# Mutating a minibinder against a bacterial DUF86 protein

The target, a bacterial DUF86 domain-containing protein: MVLKQEIISERLKEMDTVLEELSLYRDKSPEDLKASLSMRWTVERGLIALANLVFDAADHILSGHFGVYSDTYEDTLQQLRDKGVVSQSLYQKIKGLGGLRNILVHDYLKVDLTELQRNLLKAFEVFPAFSSEIQQWLKTVA

The starting minibinder: MTEEEIRRKFYKKLNEGGKAMDELKEAYIKEYGKEPSASEFFGLDYTDEMEEIKFKLYKKYILK

Co-folded model of the target and the binder:
């Protein structure tokens, strides 16, 4: 397979778009999310979208550039780190992303709203850092 | 089974979604007498230390 950098760039651009929309909810408390189902759904869906964009980009990089395939979220992120695509520091911040995505998709009624709000706030650090490291990695393979 | 083979099975278990999370949460409660923090268990606060706790619980209570 051949890496198509425009696929990666499209994923990172969409990530920025999702983060911009989520930023409208940055100052909302868990109580605000409890009182507004539409807010809660937007935050949950945005976090799911961010996670999916990370794994879409990762899968394309691993298969397209390295010829590596993984059938678990955990191995996908470990391979990104092991191949030098992301730093150990970023890996530590994203290693729980698969679990987060699974809870939001499969068990959304059991979601602790305090933890949802906490993950929303961390998303504004984590996903821009991911975008930055992917862009830096692309420069090394261009 | 080697430790590496067991860890691969553990990762596949983690990817089963909410059912796997329920089993590991139940094991955690059995072992420690309290529920784990949700974000530390699977969110962006998830650490290597929590992953090793889950792996030990998987081996002790879930792996046959």
């Amino acid at each position: 397979m051949v890496l198509k950098q425009e696929i990666i760039s499209e994923r990172l651009k969409e990530m920025d778009t999702v983060l911009e929309e989520l930023s409208l909810y940055r100052d909302k408390s868990p109580e605000d999310l409890k009182a507004s189902l539409s807010m809660r759904w937007t935050v949950e869906r945005g976090l799911i979208a961010l996670a999916n964009l990370v794994f879409d980009a990762a899968d394309h990089i691993l298969s397209g550039h390295f010829g590596v395939y993984s059938d678990t979220y955990e191995d996908t992120l470990q391979q990104l780190r092991d191949k030098g695509v992301v730093s150990q520091s970023l890996y530590q911040k994203i290693k729980g992303l698969g679990g987060l995505r699974n809870i939001l998709v499969h068990d959304y009624l059991k979601v602790d709203l305090t933890e949802l709000q906490r993950n929303l706030l961390k998303a504004f650090e984590v996903f821009p850092a991911f975008s930055s490291e992917i862009q830096q990695w692309l420069k090394t393979v261009a | 089974m080697t430790e590496e083979e067991i860890r691969r099975k553990f990762y596949k278990k983690l990817n089963e979604g909410g059912k796997a999370m329920d089993e590991l949460k139940e094991a955690y409660i059995k072992e420690y007498g309290k529920e784990p923090s949700a974000s530390e268990f699977f969110g962006l606060d998830y650490t290597d230390e929590m992953e090793e706790i889950k792996f030990k619980l998987y081996k002790k209570y879930i792996l046959k």

The site is a mostly helical face of the target. Its middle, around Gly96, Gly99, Leu100 and Ile103, is largely nonpolar and meets the binder's Met21, Phe42, Leu44 and Tyr46. Around it lie the target's positive Lys95, Arg118 and Lys122, its negative Glu115, and a polar stretch from Asp71 to Gln78 that faces the binder's first helix.

All structures and outcomes here are model predictions, and none comes from an experiment. Each mutant is compared with the parent, the best design up to that point. Residues numbered above 70 belong to the target, and the rest to the binder.

## Tyr46 to Glu and Thr47 to Gln

Changing tyrosine 46 to glutamate and threonine 47 to glutamine is predicted to impair binding. In the parent, the loop residue Tyr46 lies against the target's Lys95 and Gly96. Glutamate only grazes them and forms no salt bridge with the lysine, while position 47 stays marginal. The binder's Leu44 gains contact with Leu97, but Asp45 sits less closely against Lys122. Losing the ring is a plausible cost, though the mutations are not separated.

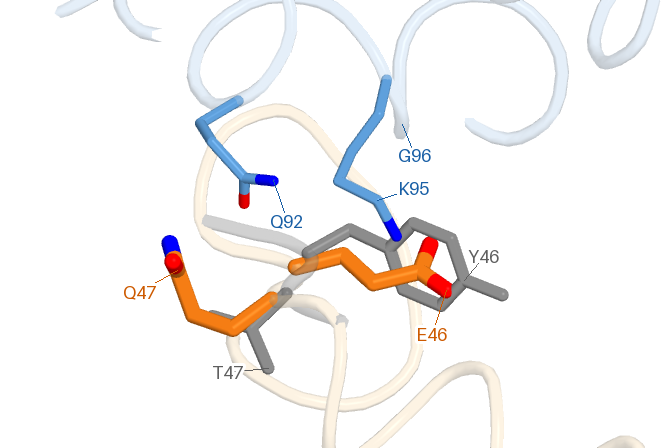
Tyrosine 46 to glutamate and threonine 47 to glutamine near Gln92, Lys95 and Gly96, with old side chains in gray, new ones in orange and target residues in blue. Here and below, any dashes link polar atoms that lie close in one sampled model; the text goes by what most predictions agree on, which may be fewer bonds.

## Tyr11 to Arg and Phe42 to Lys

The mutant with tyrosine 11 to arginine and phenylalanine 42 to lysine comes out behind in the prediction. Tyr11 normally rests on the target's Thr72, Glu74 and Gln78, and Phe42 covers Gly99 and Ile103. The model cannot place this mutant reliably, so its contacts are unknown. Trading both rings for flexible, charged side chains may remove too much packing.

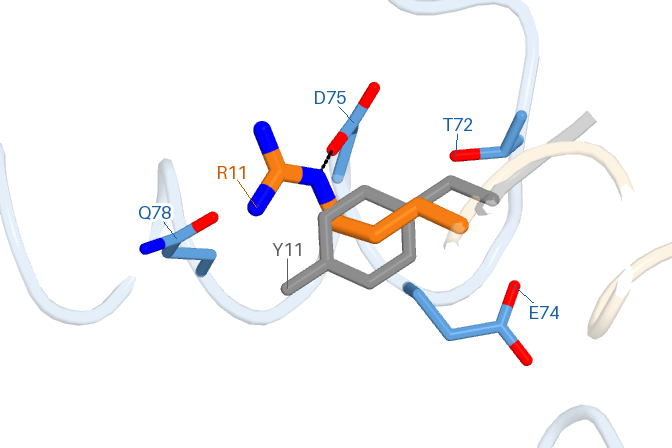
Tyrosine 11 to arginine, with the target's Thr72, Glu74, Asp75 and Gln78.

## Met21 to Trp and Asp48 to Trp

Methionine 21 to tryptophan with aspartate 48 to tryptophan is computed to be highly unfavorable. The parent's Met21 touches the target's Ile103, while Asp48 hydrogen-bonds to Gln92 and forms a salt bridge with Lys95. No dependable binding arrangement emerges for the mutant. Tryptophan cannot supply that salt bridge, and its bulk may crowd either position.

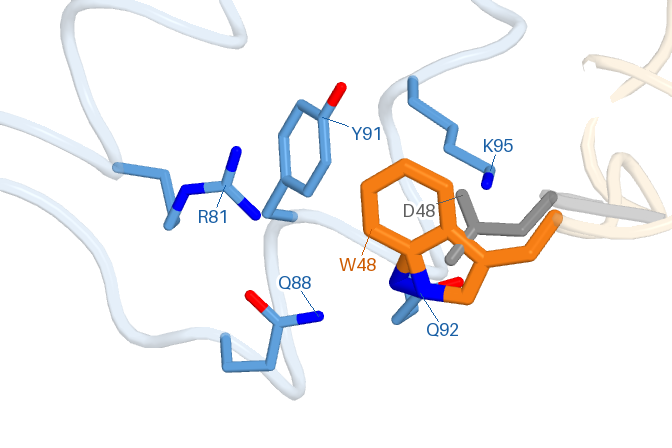
Aspartate 48 to tryptophan, with target residues including Tyr91, Gln92 and Lys95.

## Tyr46 to Phe

Tyrosine 46 to phenylalanine is expected to hurt a great deal. The mutation removes only the hydroxyl from the ring lying over the target's Lys95 and Gly96, yet the mutant's placement becomes uncertain. Tyr46 shows no hydrogen bond to the target, so the contacts do not explain the loss.

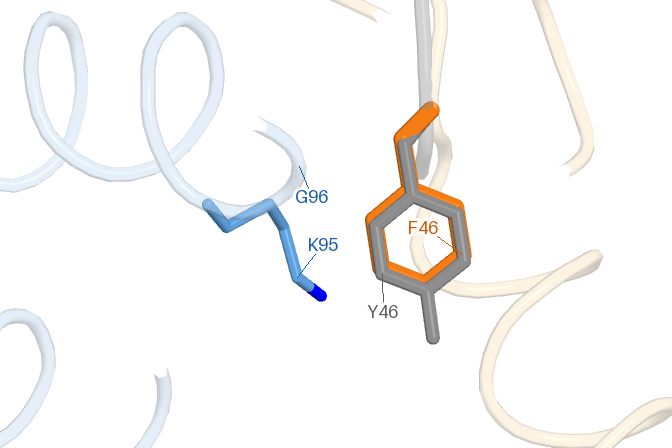
Tyrosine 46 to phenylalanine beside the target's Lys95 and Gly96.

## Asn15 to Asp

Asparagine 15 to aspartate is predicted to improve binding. In the first helix, Asn15 touches the target's Thr72 and hydrogen-bonds to Glu74 and the backbone of Tyr73. Aspartate gives up the Glu74 bond, keeps the others and adds packing against Tyr73. The binder's Lys12 also settles against Thr72, although Leu14 loses contact with Glu74 and Glu51 comes near that like charge.

A carboxylate is a strong acceptor for a backbone NH, which may explain why it suits this spot despite the acidic neighbors. This mutant becomes the parent.

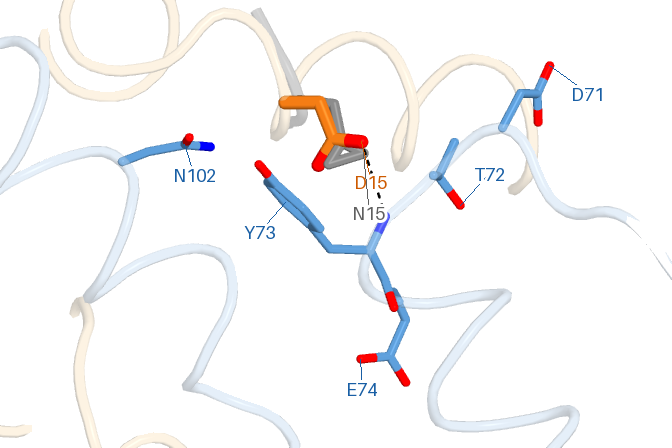
Asparagine 15 to aspartate, with the target's Asp71, Thr72, Tyr73, Glu74 and Asn102.

## Leu14 to Glu and Asp22 to Gln

With leucine 14 to glutamate and aspartate 22 to glutamine, the mutant comes out ahead in the prediction. Position 14 only brushes the target's Asn102 before and after. In the second helix, position 22 trades a salt bridge with Lys110 for packing against Leu109. Its neighbor Met21 gains contact with Gly99 and Asn102, while Tyr11 sits less closely against Gln78.

An exposed salt bridge competes with water, so closer packing may be worth more here, but neither mutation can be credited alone. Both join Asp15 in the new parent.

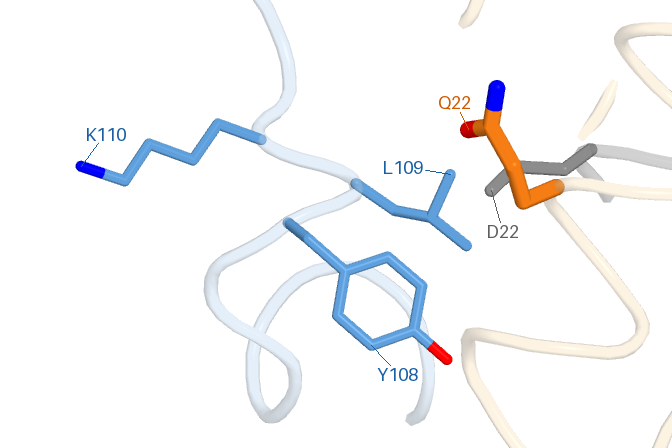
Aspartate 22 to glutamine, with the target's Tyr108, Leu109 and Lys110.

## Leu44 to His

Mutating leucine 44 to histidine is predicted to impair binding severely. From its loop, Leu44 nestles against the target's Leu97, Leu100 and Lys122, with a backbone hydrogen bond to Asn119. Histidine keeps that bond but leaves both leucines and reaches Val126 and Phe127. The binder's Phe42 loses its backbone bond to Leu100 as Gly43 gains one to Gly96. A flat, polar ring seems to fit this hydrophobic recess poorly.

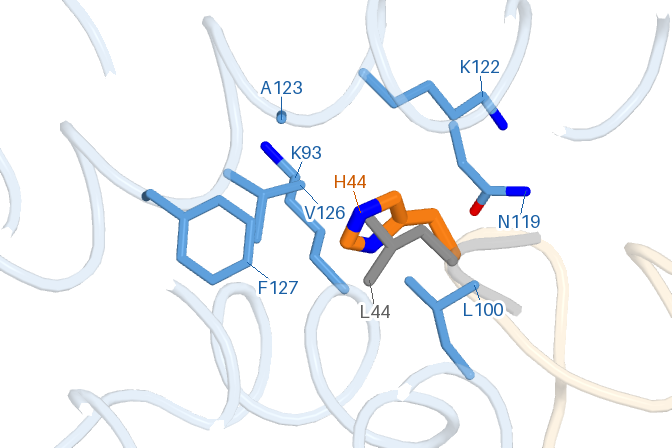
Leucine 44 to histidine among target residues including Leu100, Asn119, Lys122, Val126 and Phe127.

## Lys19 to Asn and Asp48 to Pro

Lysine 19 to asparagine together with aspartate 48 to proline is computed to be unfavorable. Position 19 loses its backbone hydrogen bond to the target's Tyr108. Proline still touches Lys95, but it cannot reproduce aspartate's salt bridge there or its hydrogen bond to Gln92. Either mutation could account for the decline.

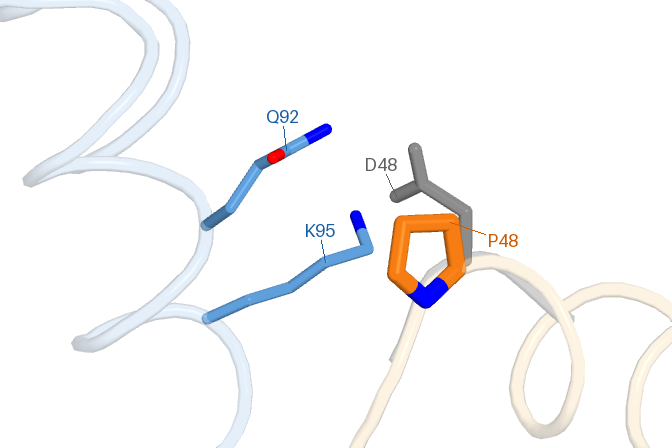
Aspartate 48 to proline beside the target's Gln92 and Lys95.

## Leu44 to Glu

On its own, leucine 44 to glutamate falls far behind the parent in the prediction. Glutamate still touches the target's Lys122 but loses Leu97, Leu100 and the backbone bond to Asn119. In the third helix, Ala38 and the Ser39 backbone also let go of Glu115. A carboxylate is costly to bury, which probably keeps it away from the leucines.

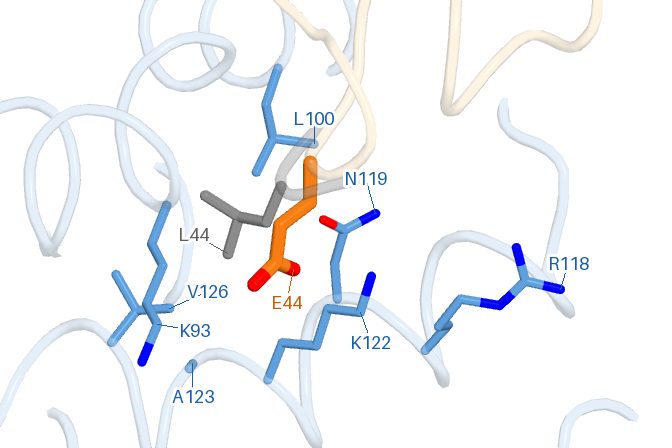
Leucine 44 to glutamate, with target residues including Leu100, Arg118, Asn119 and Lys122.

## Phe42 to Val and Tyr46 to Leu

Replacing two aromatic residues, phenylalanine 42 to valine and tyrosine 46 to leucine, is expected to hurt badly. Valine still reaches the target's Gly99 and Ile103, but the backbone bond to Leu100 disappears. Leucine keeps Gly96 and loses Lys95. The binder's Met21 and Ser39 also shed contacts. Glycines leave shallow, open patches on a helix, and broad rings may cover them better than branched side chains do.

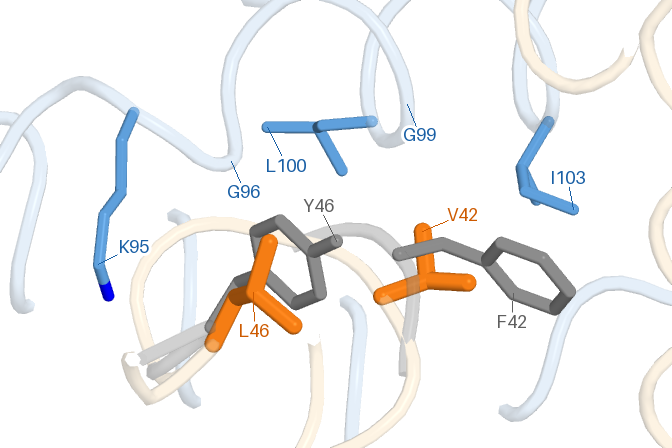
Phenylalanine 42 to valine and tyrosine 46 to leucine, with the target's Lys95, Gly96, Gly99, Leu100 and Ile103.

## Gly17 to Asn and Leu44 to Glu

The combination of glycine 17 to asparagine and leucine 44 to glutamate is computed to be strongly unfavorable. Asn17 rests against the target's His106, which glycine hardly reaches. Glu44 now forms a salt bridge with Arg118, but it lies near the negative Glu115 and again abandons Leu97 and Leu100. The new contacts apparently cannot make up for a mutation that is already very costly alone.

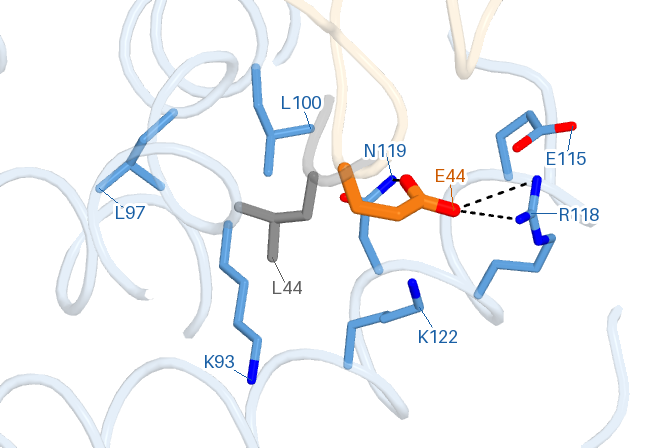
Leucine 44 to glutamate, with target residues including Leu97, Leu100, Glu115 and Arg118.

## Asp15 to Ser and Phe42 to Asp

Aspartate 15 to serine with phenylalanine 42 to aspartate is predicted to impair binding greatly. Serine keeps the hydrogen bond to the target's Tyr73 backbone, packs less against that residue and gains a backbone bond to Asn102. Asp42 retains the same partners as phenylalanine, so the contacts alone reveal little. Putting a charge against nonpolar Gly99 and Ile103 is a likely penalty, though serine may contribute.

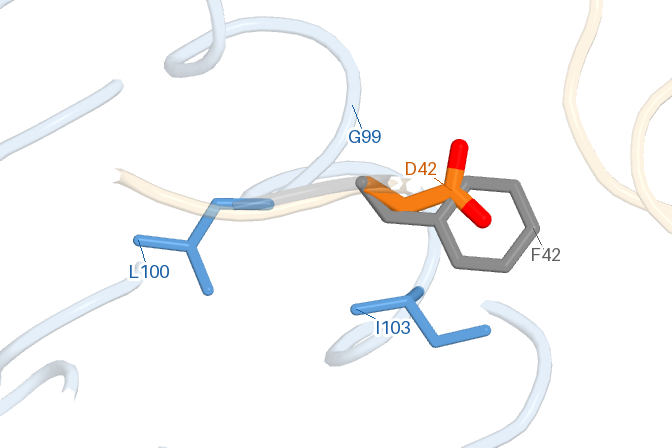
Phenylalanine 42 to aspartate, with the target's Gly99, Leu100 and Ile103.

## Tyr11 to Glu and Asp45 to His

A mutant carrying tyrosine 11 to glutamate and aspartate 45 to histidine comes out far behind in the prediction. Glu11 hydrogen-bonds to the target's Thr72 instead of Gln78 and brings a negative charge to an already acidic patch. His45 still touches Arg118 and Lys122 but loses aspartate's salt bridges to them, and Phe42 loses its backbone bond to Leu100. Both mutations plausibly worsen the match of charges.

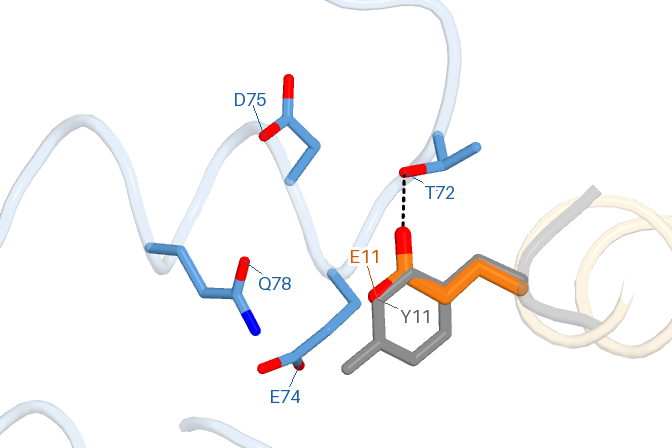
Tyrosine 11 to glutamate, with the target's Thr72, Glu74, Asp75 and Gln78.

## Asp15 to Val and Asp45 to Gln

Changing aspartate 15 to valine and aspartate 45 to glutamine is expected to hurt substantially. Valine has no polar group to offer the target's Tyr73 backbone and makes only glancing contacts. Neutral Gln45 loses the salt bridges to Arg118 and Lys122, scarcely reaching the latter. With both polar attachments gone, the cost cannot be assigned to either one.

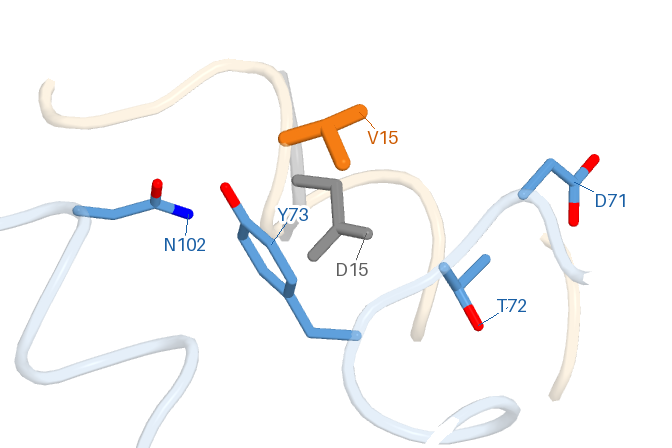
Aspartate 15 to valine, with the target's Asp71, Thr72, Tyr73 and Asn102.

## Ser39 to Asn

Serine 39 to asparagine leaves predicted binding about the same. Ser39 hydrogen-bonds to the target's Glu115 through both side chain and backbone, whereas asparagine simply leans against it. The binder's Met21 and Phe42 lose some contacts, while Gly43 gains a backbone bond to Gly96 and Leu44 reaches Val126. These shifts may offset one another, and the parent keeps its serine.

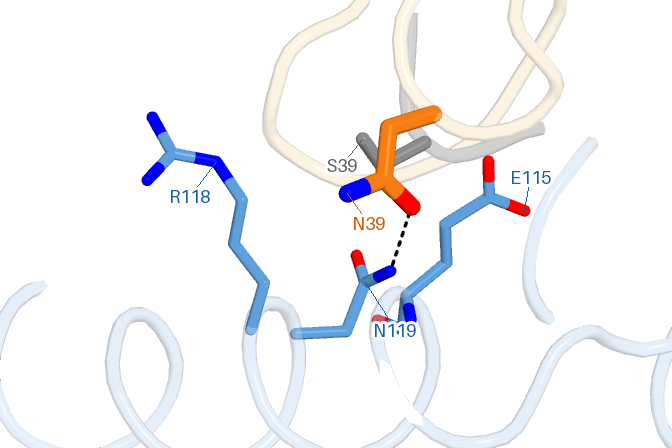
Serine 39 to asparagine, with the target's Glu115, Arg118 and Asn119.

## Tyr11 to Arg

As a single mutation, tyrosine 11 to arginine is computed to be unfavorable. Arginine preserves the contacts with the target's Thr72 and Glu74 and the hydrogen bond to Gln78. However, it forms no salt bridge with Glu74, its charge approaches the positive Lys95, and the binder's Ser39 loses its backbone bond to Glu115. A neutral ring may suit this mixture of charges better.

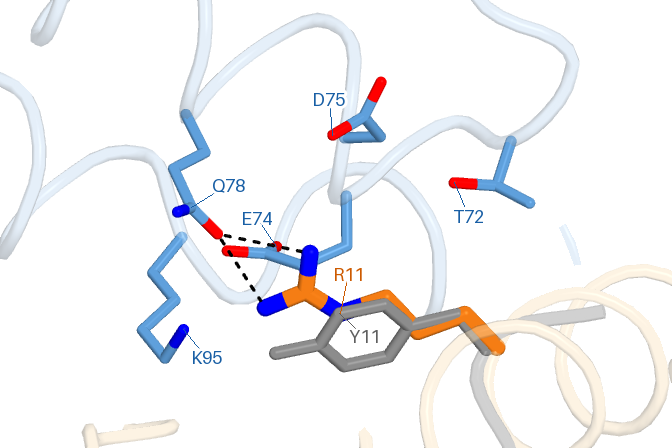
Tyrosine 11 to arginine, with the target's Thr72, Glu74, Asp75, Gln78 and Lys95.

## Gly43 to Val and Asp48 to Tyr

Glycine 43 to valine with aspartate 48 to tyrosine is predicted to impair binding sharply. The model finds no trustworthy placement, so any explanation is tentative. Gly43 lies close to the target's Gly96, Leu100 and Asn119, where valine may not fit, and tyrosine removes the charge that pairs with Lys95.

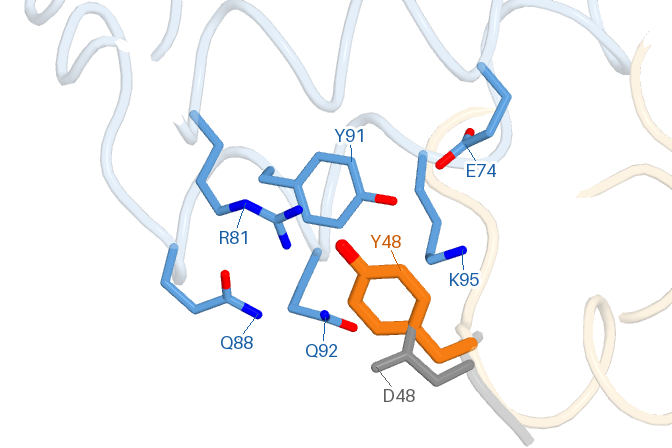
Aspartate 48 to tyrosine, with the mutant overlaid on the parent's pose near target residues including Tyr91, Gln92 and Lys95.

## Leu44 to Tyr

The leucine 44 to tyrosine mutant comes out behind in the prediction, though less so than with histidine or glutamate. Tyrosine hydrogen-bonds to the target's Arg118 and lies along Asn119 and Lys122, leaving Leu97 and Leu100. The binder's Ala38 and Ser39 lose their hold on Glu115. All three replacements miss the two leucines, which suggests that filling this recess matters more than adding polar bonds nearby.

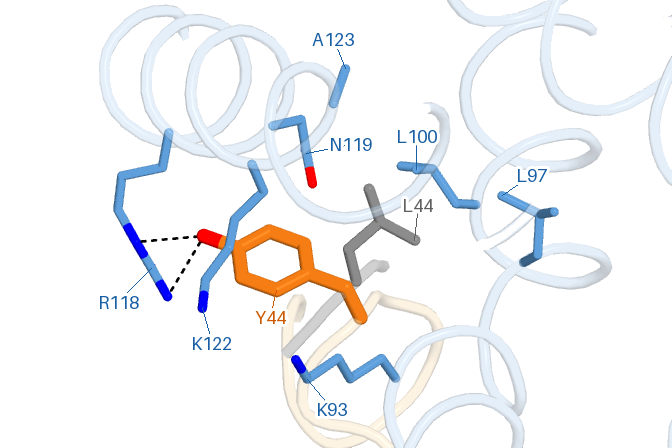
Leucine 44 to tyrosine, with target residues including Leu97, Leu100, Arg118, Asn119 and Lys122.

## Glu51 to Leu

Glutamate 51 to leucine is expected to hurt a great deal. In the fourth helix, Glu51 forms a salt bridge with the target's Lys95 while sitting near the negative Glu74. Leucine removes both interactions and makes no lasting contact of its own. The attraction to Lys95 appears to outweigh the repulsion.

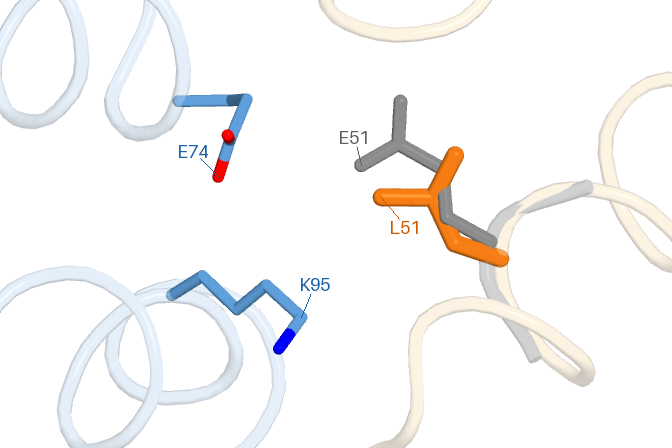
Glutamate 51 to leucine, with the target's Glu74 and Lys95.

## The resulting design

The best design carries leucine 14 to glutamate, asparagine 15 to aspartate and aspartate 22 to glutamine. It comes out far ahead of the starting minibinder in the prediction, with a confidently modelled interface.

Its sequence: MTEEEIRRKFYKKEDEGGKAMQELKEAYIKEYGKEPSASEFFGLDYTDEMEEIKFKLYKKYILK

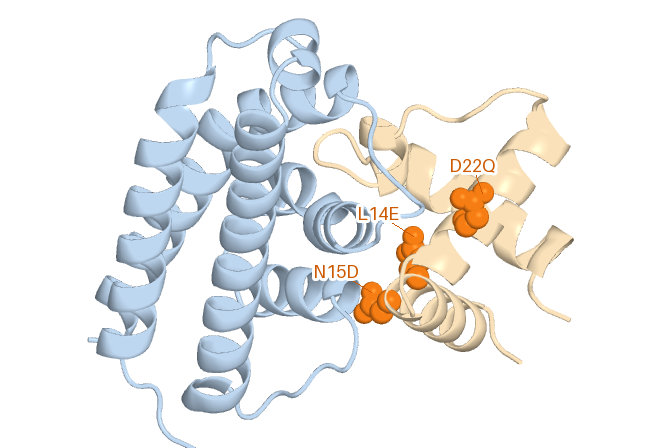
The final complex, with the target in pale blue, the binder in pale orange and the side chains that differ from the start as orange spheres.

## What this target wants from a binder

At the center, the predictions favor leucine at binder position 44, against the target's Leu97 and Leu100, and tyrosine at 46, over Lys95 and Gly96. Even phenylalanine is a poor substitute at 46. Phe42 and Met21 cover the surface around Gly99 and Ile103, and Gly43 sits in a tight spot, though the evidence for these three comes only from paired mutations.

Around the rim, the predictions favor acidic side chains facing the target's basic ones: Glu51 and Asp48 toward Lys95, and Asp45 toward Arg118 and Lys122. Of these, only Glu51 is tested alone. The first helix does best with tyrosine at 11 and with aspartate at 15, against the Tyr73 backbone. Gln22 beside Leu109 is favored in combination with Glu14, while position 39 accepts serine or asparagine.

The predictions weigh against polar or charged side chains in the nonpolar center, a charge at 11, and the loss of the acids facing Lys95, Arg118 and Lys122. In these models, a new hydrogen bond or salt bridge does not repay the packing lost when Leu44 is replaced.